Researcher: A leucine on one of the target's helices, flanked by a glutamate and an aspartate, marks this site. The target is a transporter from Betaproteobacteria, possibly just one domain, and the binder is a nanobody.

Target: MTAPQPNNPLHGLTLEQILVRLVDRLGWAALGRRVSIRCFNHEPSIASSLKFLRRTPWARAQVEALYLDTLPQPGEVDAEARIRVPRSKIDP

Starting nanobody: EVQLQASGGGLVQAGGSLRLSCAASGSSFTALRMAWYRQSPGKERELVAKSSIIENTVADSVKGRFTISNDAAKNTVDLQMNSLKPEDTAVYYCNARAISRSGGYYNVEDVWGQGTQVTVSS

This is the structural model for those sequences.
Amino acid sequence: MTAPQPNNPLHGLTLEQILVRLVDRLGWAALGRRVSIRCFNHEPSIASSLKFLRRTPWARAQVEALYLDTLPQPGEVDAEARIRVPRSKIDP
Amino acid sequence: EVQLQASGGGLVQAGGSLRLSCAASGSSFTALRMAWYRQSPGKERELVAKSSIIENTVADSVKGRFTISNDAAKNTVDLQMNSLKPEDTAVYYCNARAISRSGGYYNVEDVWGQGTQVTVSS
């Protein structure tokens, strides 16, 4: 990246923000089916999931991959982002 | 810097098969998702298939005919194209979404390979 850093929807996000957005979009049940870790399927919460993800690189990688997969692909219109997430926070 | 090299395109008769391959290289490459796109003249670039550690998906228009496979150890993604039709004629592009984490914040970028021409004759 050679230009001033833009507020890209994937730049400047924390793991917590990614997780909150995934739970909002999918719900815990679907999230747990797509990423097979115990804390998504057994008394799930943002706090317990963050604690586990922060110290578990393999699980964190799956969450990150899932988040990117749920976003519009390059060149697609992001209708869901307009409904759920302000454009200015995820604007590439 | 990450670079993508796509190969395997060419001319094939309708009903034939081709296998495209995309290799990623770079000192710090970690791809979360690899994808194939295609673009025909006068049309928008469209997603054909994507692959990640979570799942593989192909576009409805190629279901049953195209298969995507991923080899994370080799940093390659292949697109097996069977039962090709003239409508599949396009320039095919490989794309990778790579991620890095710095100071608790994510940096994500899309990297594009050069296109490879696939031409399906009747």

Modeller: That leucine is Leu68, with Glu64 and Asp69 nearby. Numbering runs sequentially along each chain, without an antibody scheme. Swapped residues are the binder's, and the partners they touch are the target's. All structures and outcomes here are computed, and none is measured. The baseline means the best design so far.

Researcher: In CDR2, Ile53 packs against Ala61, Gln62 and Ala65. In CDR3, Arg97 contacts Leu68 and Pro74 and hydrogen-bonds to Pro72's backbone. Would Ile53Thr with Arg97Ile loosen the hold?

Modeller: No, the predicted hold tightens, and both swaps enter the baseline. The pose shifts: Thr53 hydrogen-bonds to Asp69, while Ile97 only grazes Leu68, Leu71 and Pro72. Binder Lys50 loses its Asp69 salt bridge, but binder Thr30 and Arg33 gain hydrogen bonds to Glu64 and Leu68's backbone, respectively. The reseating may matter more than either side chain.

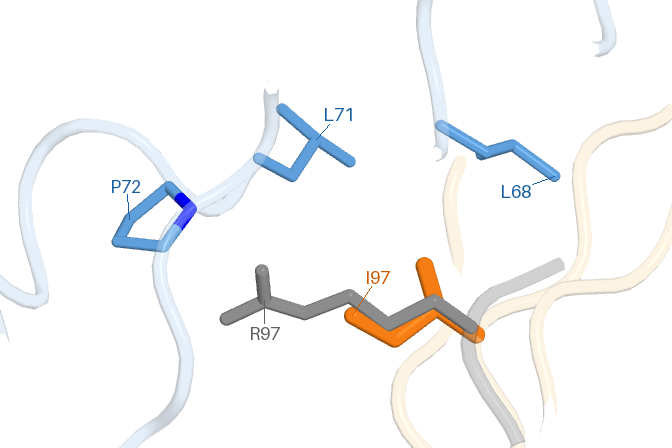
Arg97Ile beside Leu68, Leu71 and Pro72, with the old binder laid onto the new pose (old side chain gray, new orange, target blue). The close-ups each come from a single predicted structure, whose polar contacts are dashed; only those that persist from model to model count as bonds in the text.

Researcher: Leu32 in CDR1 brushes Leu68, and Asp110 in CDR3 brushes Pro74. Does Leu32Ile with Asp110Val gain or lose affinity?

Modeller: It loses a great deal of predicted affinity. Ile32 packs against Glu64 and Leu68, and Val110 skims Pro74 and Val77. The pose moves, and binder Arg33 loses its bonds to the Leu68 and Leu71 backbone, possibly the greater cost.

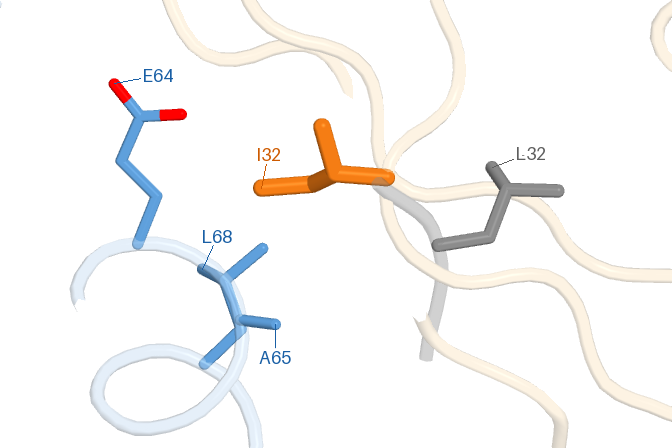
Leu32Ile near Glu64, Ala65 and Leu68.

Researcher: In CDR3, Ile99 rests on Leu68, and Ser100 has no lasting contact. Which binds more tightly, the baseline or Ile99Leu with Ser100Phe?

Modeller: The variant, as modelled, so it becomes the baseline. Leu99 reaches Glu64 as well as Leu68, while Phe100 finds no steady partner. Leucine's shape may fit the helix better, though the swaps aren't separated.

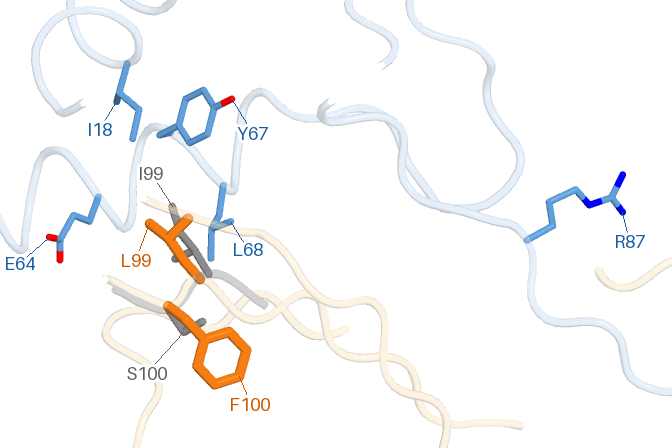
Ile99Leu and Ser100Phe with Ile18, Glu64, Tyr67, Leu68 and Arg87.

Researcher: Thr30 in CDR1 hydrogen-bonds to Glu64, and Val108 in CDR3 leans on Leu71. Does Thr30Tyr with Val108His improve binding, or is it a liability?

Modeller: It's a predicted liability. Tyr30 keeps the bond and adds packing on Glu64, and His108 still meets Leu71, so the contacts don't explain the decline.

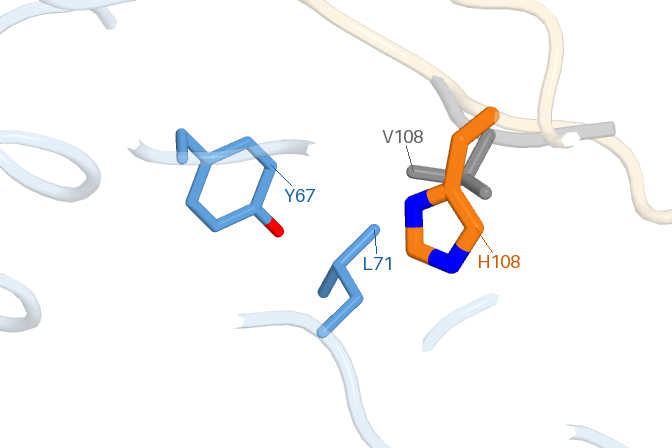
Val108His beside Tyr67 and Leu71.

Researcher: Arg33 in CDR1 lies against Leu68 and hydrogen-bonds to Gln73 and the backbone of Leu68, Leu71 and Pro72. Is Arg33Asn, with Val108Asp at the Leu71 contact, an improvement?

Modeller: No, a large predicted step backward, with no reliable docking. Asparagine is probably too short to span arginine's partners, and aspartate would put charge against a leucine. Either could be responsible.

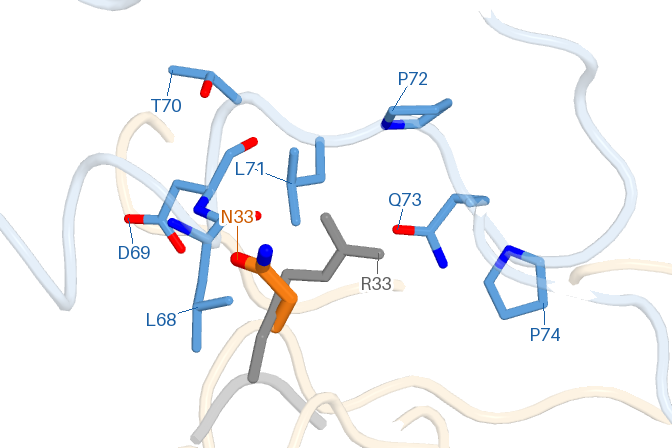
Arg33Asn laid onto the earlier pose, beside the target stretch from Leu68 to Pro74.

Researcher: Tyr105 in CDR3 lies on Gly12 and Thr14. Is the Tyr105Lys version a better binder?

Modeller: No, they're predicted to be on par, and tyrosine stays. Lys105 covers the same residues, and binder Tyr106 and Val108 add backbone bonds to Gly12 and Leu10. The aromatic ring seems dispensable here.

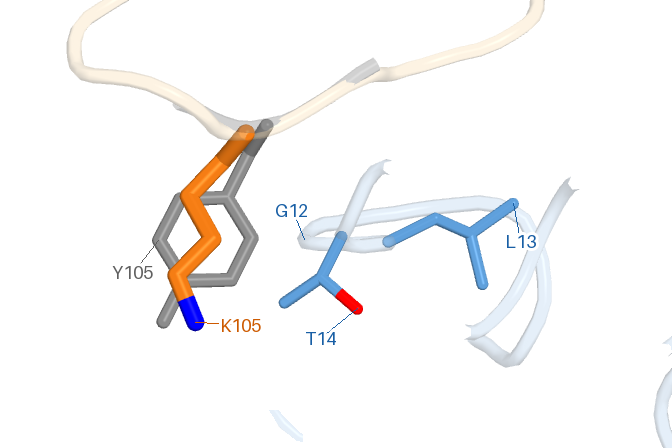
Tyr105Lys alongside Gly12, Leu13 and Thr14.

Researcher: Lys50 in CDR2 touches Gln73, and Leu99 sits on Glu64 and Leu68. Would you expect Lys50Asn with Leu99Phe to loosen the hold?

Modeller: Yes, it loosens sharply in the prediction. The binder docks differently, with Phe99 on Leu26 and Thr70 and Asn50 lacking a steady partner. The ring may not fit leucine's place, though losing the lysine could also contribute.

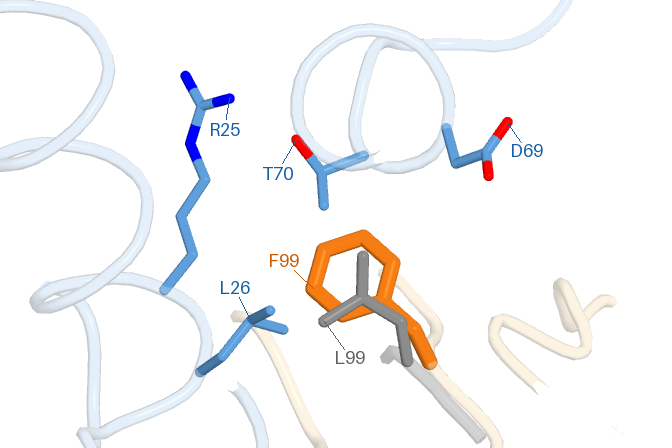
Leu99Phe near Arg25, Leu26, Asp69 and Thr70, with the old binder laid onto the new pose.

Researcher: Thr30 bonds to Glu64, and Leu32 just reaches Leu68. Does affinity rise or fall with Thr30Leu and Leu32Pro?

Modeller: Computed affinity falls steeply. Leu30 touches Glu64 but has no hydroxyl to bond with, Pro32 makes no steady contact, and binder Ala31 comes off Glu64 and Leu68. Proline may also distort CDR1.

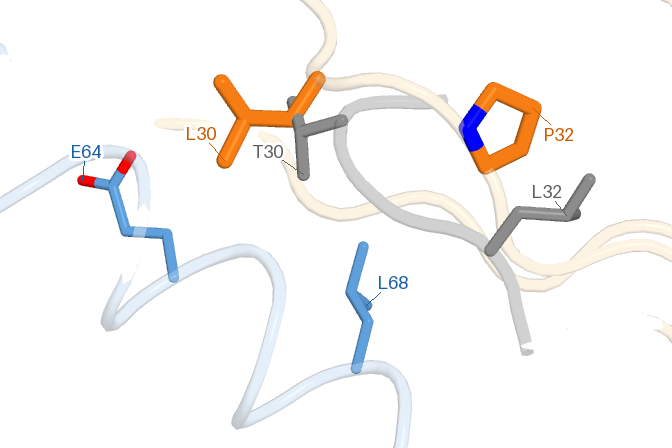
Thr30Leu and Leu32Pro with Glu64 and Leu68.

Researcher: Ile97 lightly touches Leu68, Leu71, Pro74 and Val85. Tyr106 in CDR3 packs against Leu13, Thr14, Leu15, Ile18 and Glu64, hydrogen-bonds to Glu64, and pairs backbones with Leu13. Which binds more tightly, Ile97Thr with Tyr106Ser or the baseline?

Modeller: The baseline, by a wide predicted margin. The variant has no convincing pose. Both swaps put smaller, polar side chains against largely hydrophobic surfaces, plausibly giving up too much packing.

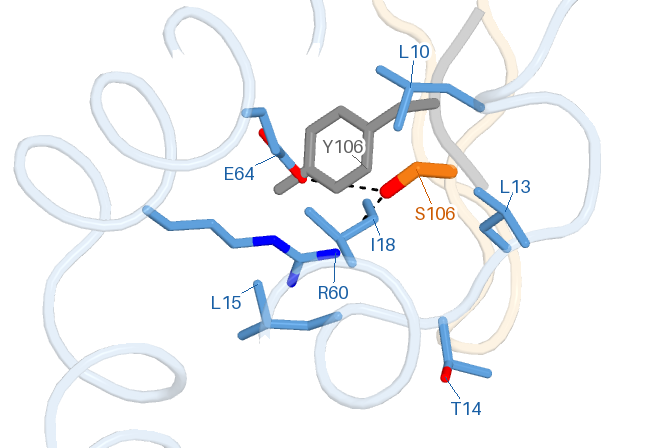
Tyr106Ser amid Leu10, Leu13, Thr14, Leu15, Ile18, Arg60 and Glu64.

Researcher: Ala31 in CDR1 nestles against Glu64 and Leu68. Does Ala31Ser help or hurt?

Modeller: Neither; it's predicted to be neutral, so alanine stays. Ser31 lightly touches Glu64, Ala65 and Leu68. It is probably small enough to fit, but its hydroxyl gains no bond.

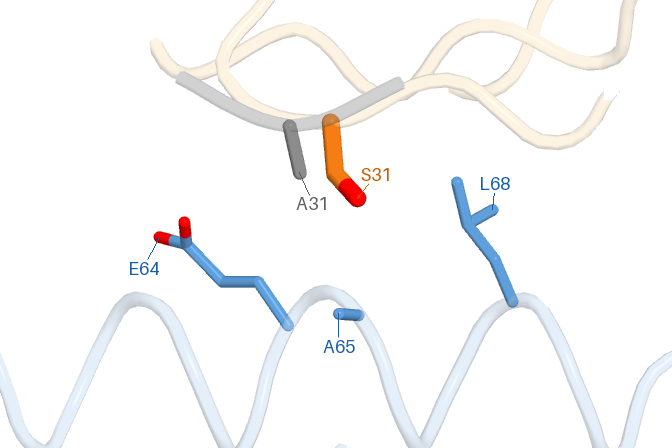
Ala31Ser beside Glu64, Ala65 and Leu68.

Researcher: Asp110 now rests against Pro86. Is Asp110Val alone an improvement?

Modeller: Yes, a predicted improvement, and it joins the baseline. Val110 packs against Pro74, Pro86 and Ser88, and proline rings likely suit a nonpolar neighbour better than a carboxylate. That casts suspicion on Leu32Ile in the earlier pairing, although the baseline has changed since.

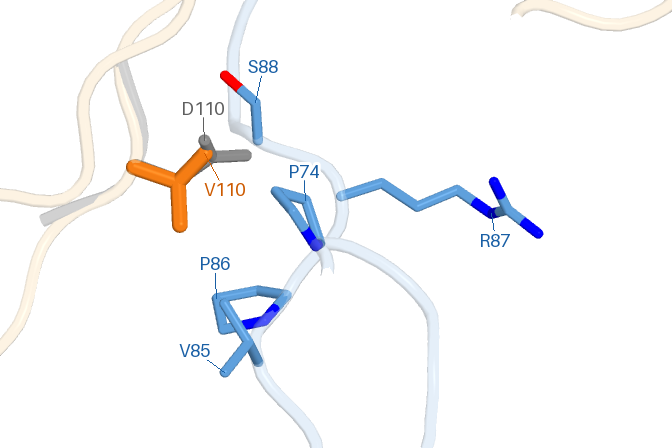
Asp110Val among Pro74, Val85, Pro86, Arg87 and Ser88.

Researcher: Ile97 packs against Pro74, and Asn107 in CDR3 hydrogen-bonds to His11 and Gly12's backbone. Does Ile97Val with Asn107Glu make a better binder?

Modeller: No, a poorer one in the prediction. Val97 only skims Leu68, Leu71 and Pro74, and Glu107 grazes Gly12 with both bonds gone. Glutamate cannot donate hydrogen bonds as asparagine does, though the smaller valine may share the blame.

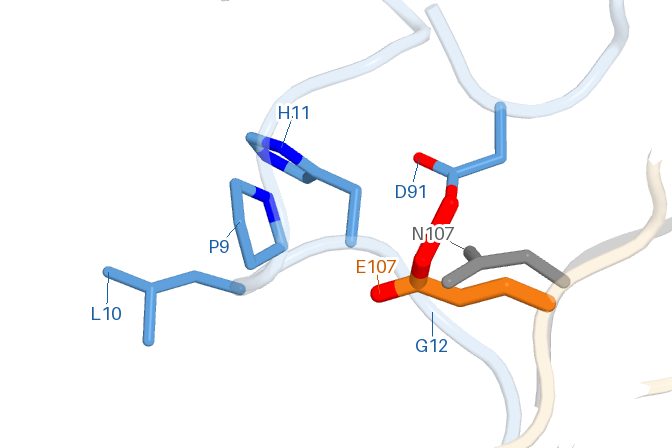
Asn107Glu near Pro9, Leu10, His11, Gly12 and Asp91.

Researcher: Leu32 brushes Leu68, while Tyr106 packs by Leu15 and Ile18 and bonds to Glu64. Would Leu32Ile with Tyr106Phe weaken the hold?

Modeller: Yes, the modelled hold is far weaker, with no dependable pose. Phenylalanine lacks the hydroxyl for Glu64, but Leu32Ile is already suspect, so this doesn't establish the hydroxyl's worth.

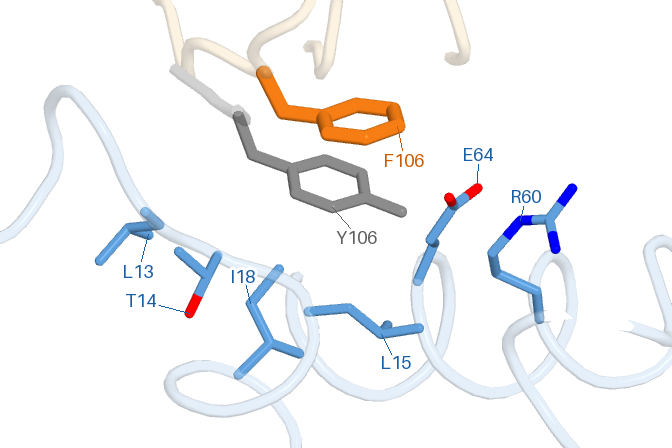
Tyr106Phe laid onto the earlier pose, with Leu13, Thr14, Leu15, Ile18, Arg60 and Glu64.

Researcher: Leu99 covers Glu64 and Leu68. Does Leu99Glu gain or lose affinity?

Modeller: It loses heavily in predicted affinity, and no trustworthy pose emerges. A carboxylate there would likely be repelled by Glu64 and poorly solvated against Leu68.

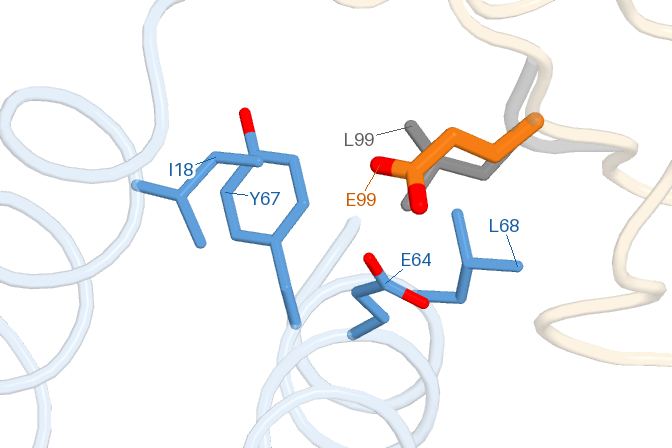
Leu99Glu laid onto the earlier pose, near Ile18, Glu64, Tyr67 and Leu68.

Researcher: Tyr106 also pairs backbones with Gly12 and Leu13, besides its packing and Glu64 bond. Which holds more tightly, Tyr106Leu or the baseline?

Modeller: The baseline is predicted to be far tighter. Leu106 keeps the Leu13 backbone bond and touches Ile18 and Glu64, but loses the packing on Leu13, Thr14 and Leu15 and the bonds to Gly12 and Glu64. Hydrophobicity alone apparently isn't enough.

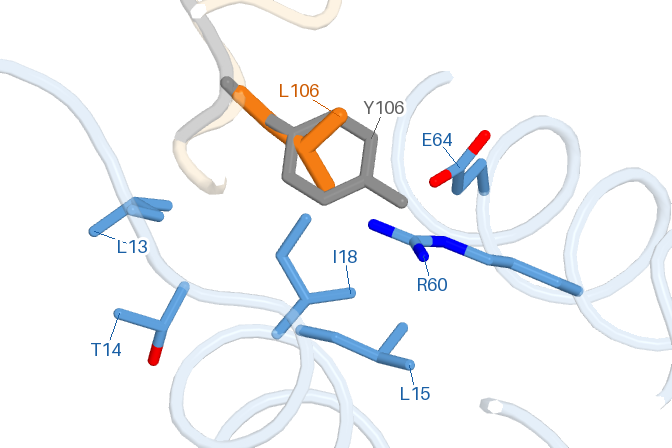
Tyr106Leu with Leu13, Thr14, Leu15, Ile18, Arg60 and Glu64.

Researcher: Tyr105 lies on Gly12 and Thr14, next to Tyr106 with those same contacts. Is Tyr105Phe with Tyr106Ala a help or a liability?

Modeller: A predicted liability, though milder than Tyr106Leu. Phe105 keeps its contacts, while Ala106 retains only the backbone bonds to Gly12 and Leu13. Losing the ring probably costs; keeping both bonds, plus new contacts from binder Ile54 to Asp69, may soften the loss.

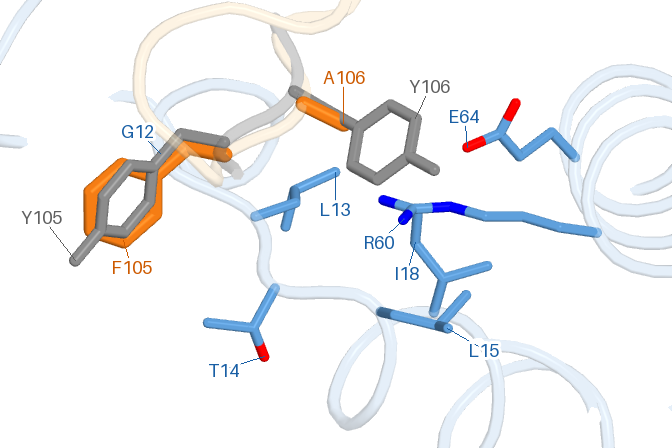
Tyr105Phe and Tyr106Ala by Gly12, Leu13, Thr14, Leu15, Ile18, Arg60 and Glu64.

Researcher: Arg33 bonds to the backbone of Leu68, Leu71 and Pro72, and Val110 meets Pro74, Pro86 and Ser88. Does Arg33Gly with Val110Pro improve on the baseline?

Modeller: No, it's a major predicted setback, without a credible pose. Glycine has no side chain to make those bonds, and proline may bend CDR3; their effects can't be separated.

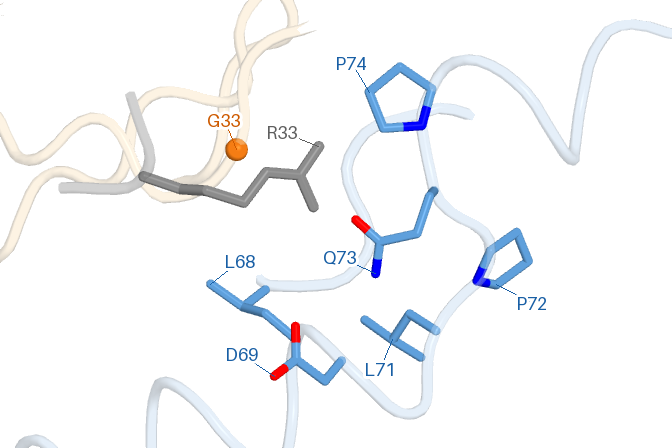
Arg33Gly laid onto the earlier pose, with Leu68, Asp69, Leu71, Pro72, Gln73 and Pro74.

Researcher: Ser52 in CDR2 hydrogen-bonds to Asp69, and Arg33 has its backbone partners. Is Arg33Tyr with Ser52Gly a better binder?

Modeller: No, it's predicted to be much poorer. Tyr33 packs against Leu68, Asp69 and Gln73 without arginine's bonds, and Gly52 hardly reaches Asp69. A new salt bridge from binder Lys50 to Glu76 apparently can't offset the lost hydrogen bonds.

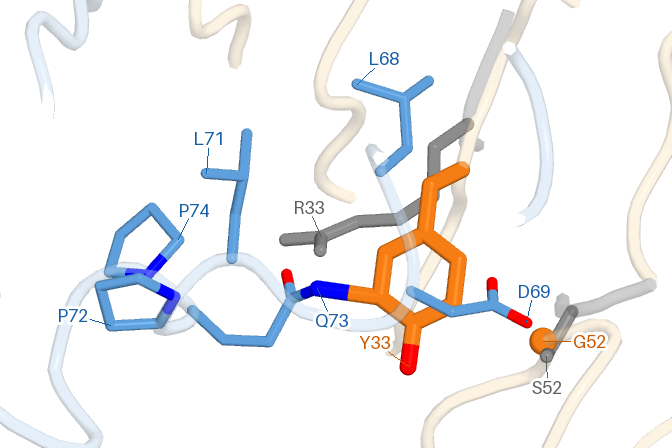
Arg33Tyr and Ser52Gly with Leu68, Asp69, Leu71, Pro72, Gln73 and Pro74.

Researcher: Which design comes out best?

Modeller: The one carrying Ile53Thr, Arg97Ile, Ile99Leu, Ser100Phe and Asp110Val. It has a confidently modelled interface and is predicted to bind far better than the start.

Final nanobody: EVQLQASGGGLVQAGGSLRLSCAASGSSFTALRMAWYRQSPGKERELVAKSSTIENTVADSVKGRFTISNDAAKNTVDLQMNSLKPEDTAVYYCNAIALFRSGGYYNVEVVWGQGTQVTVSS

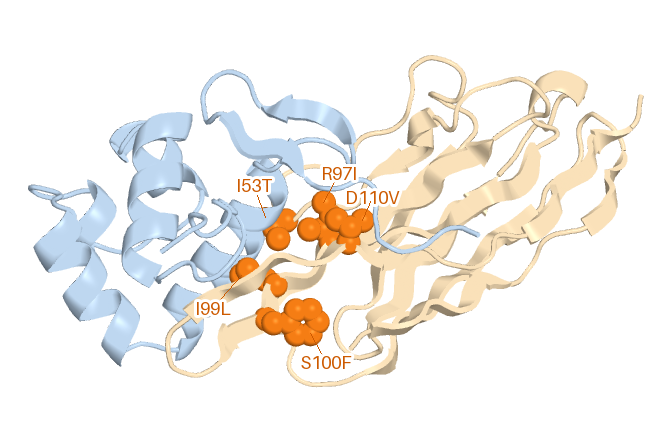
The final complex, target pale blue and binder pale orange, with side chains that differ from the start as orange spheres.

Researcher: What does this target want from a binder?

Modeller: The predictions favor tyrosine at binder position 106, packing by Leu15 and Ile18 and bonding to Glu64, and leucine at 99, over Leu68. Valine at 110 suits the target's prolines, with Ile97 and Val108 adding nonpolar contact nearby.

Around that packing they favor hydrogen bonds: binder Arg33 to the target backbone at Leu68, Leu71 and Pro72, Ser52 and Thr53 to Asp69, Thr30 to Glu64, and Asn107 to His11 and Gly12. Evidence for these comes only from paired swaps. Binder position 31 tolerates serine, and 105 tolerates lysine.

The predictions argue against an acid at 99 or 110, against replacing Tyr106, and, less conclusively, against disturbing Leu32 or Arg33.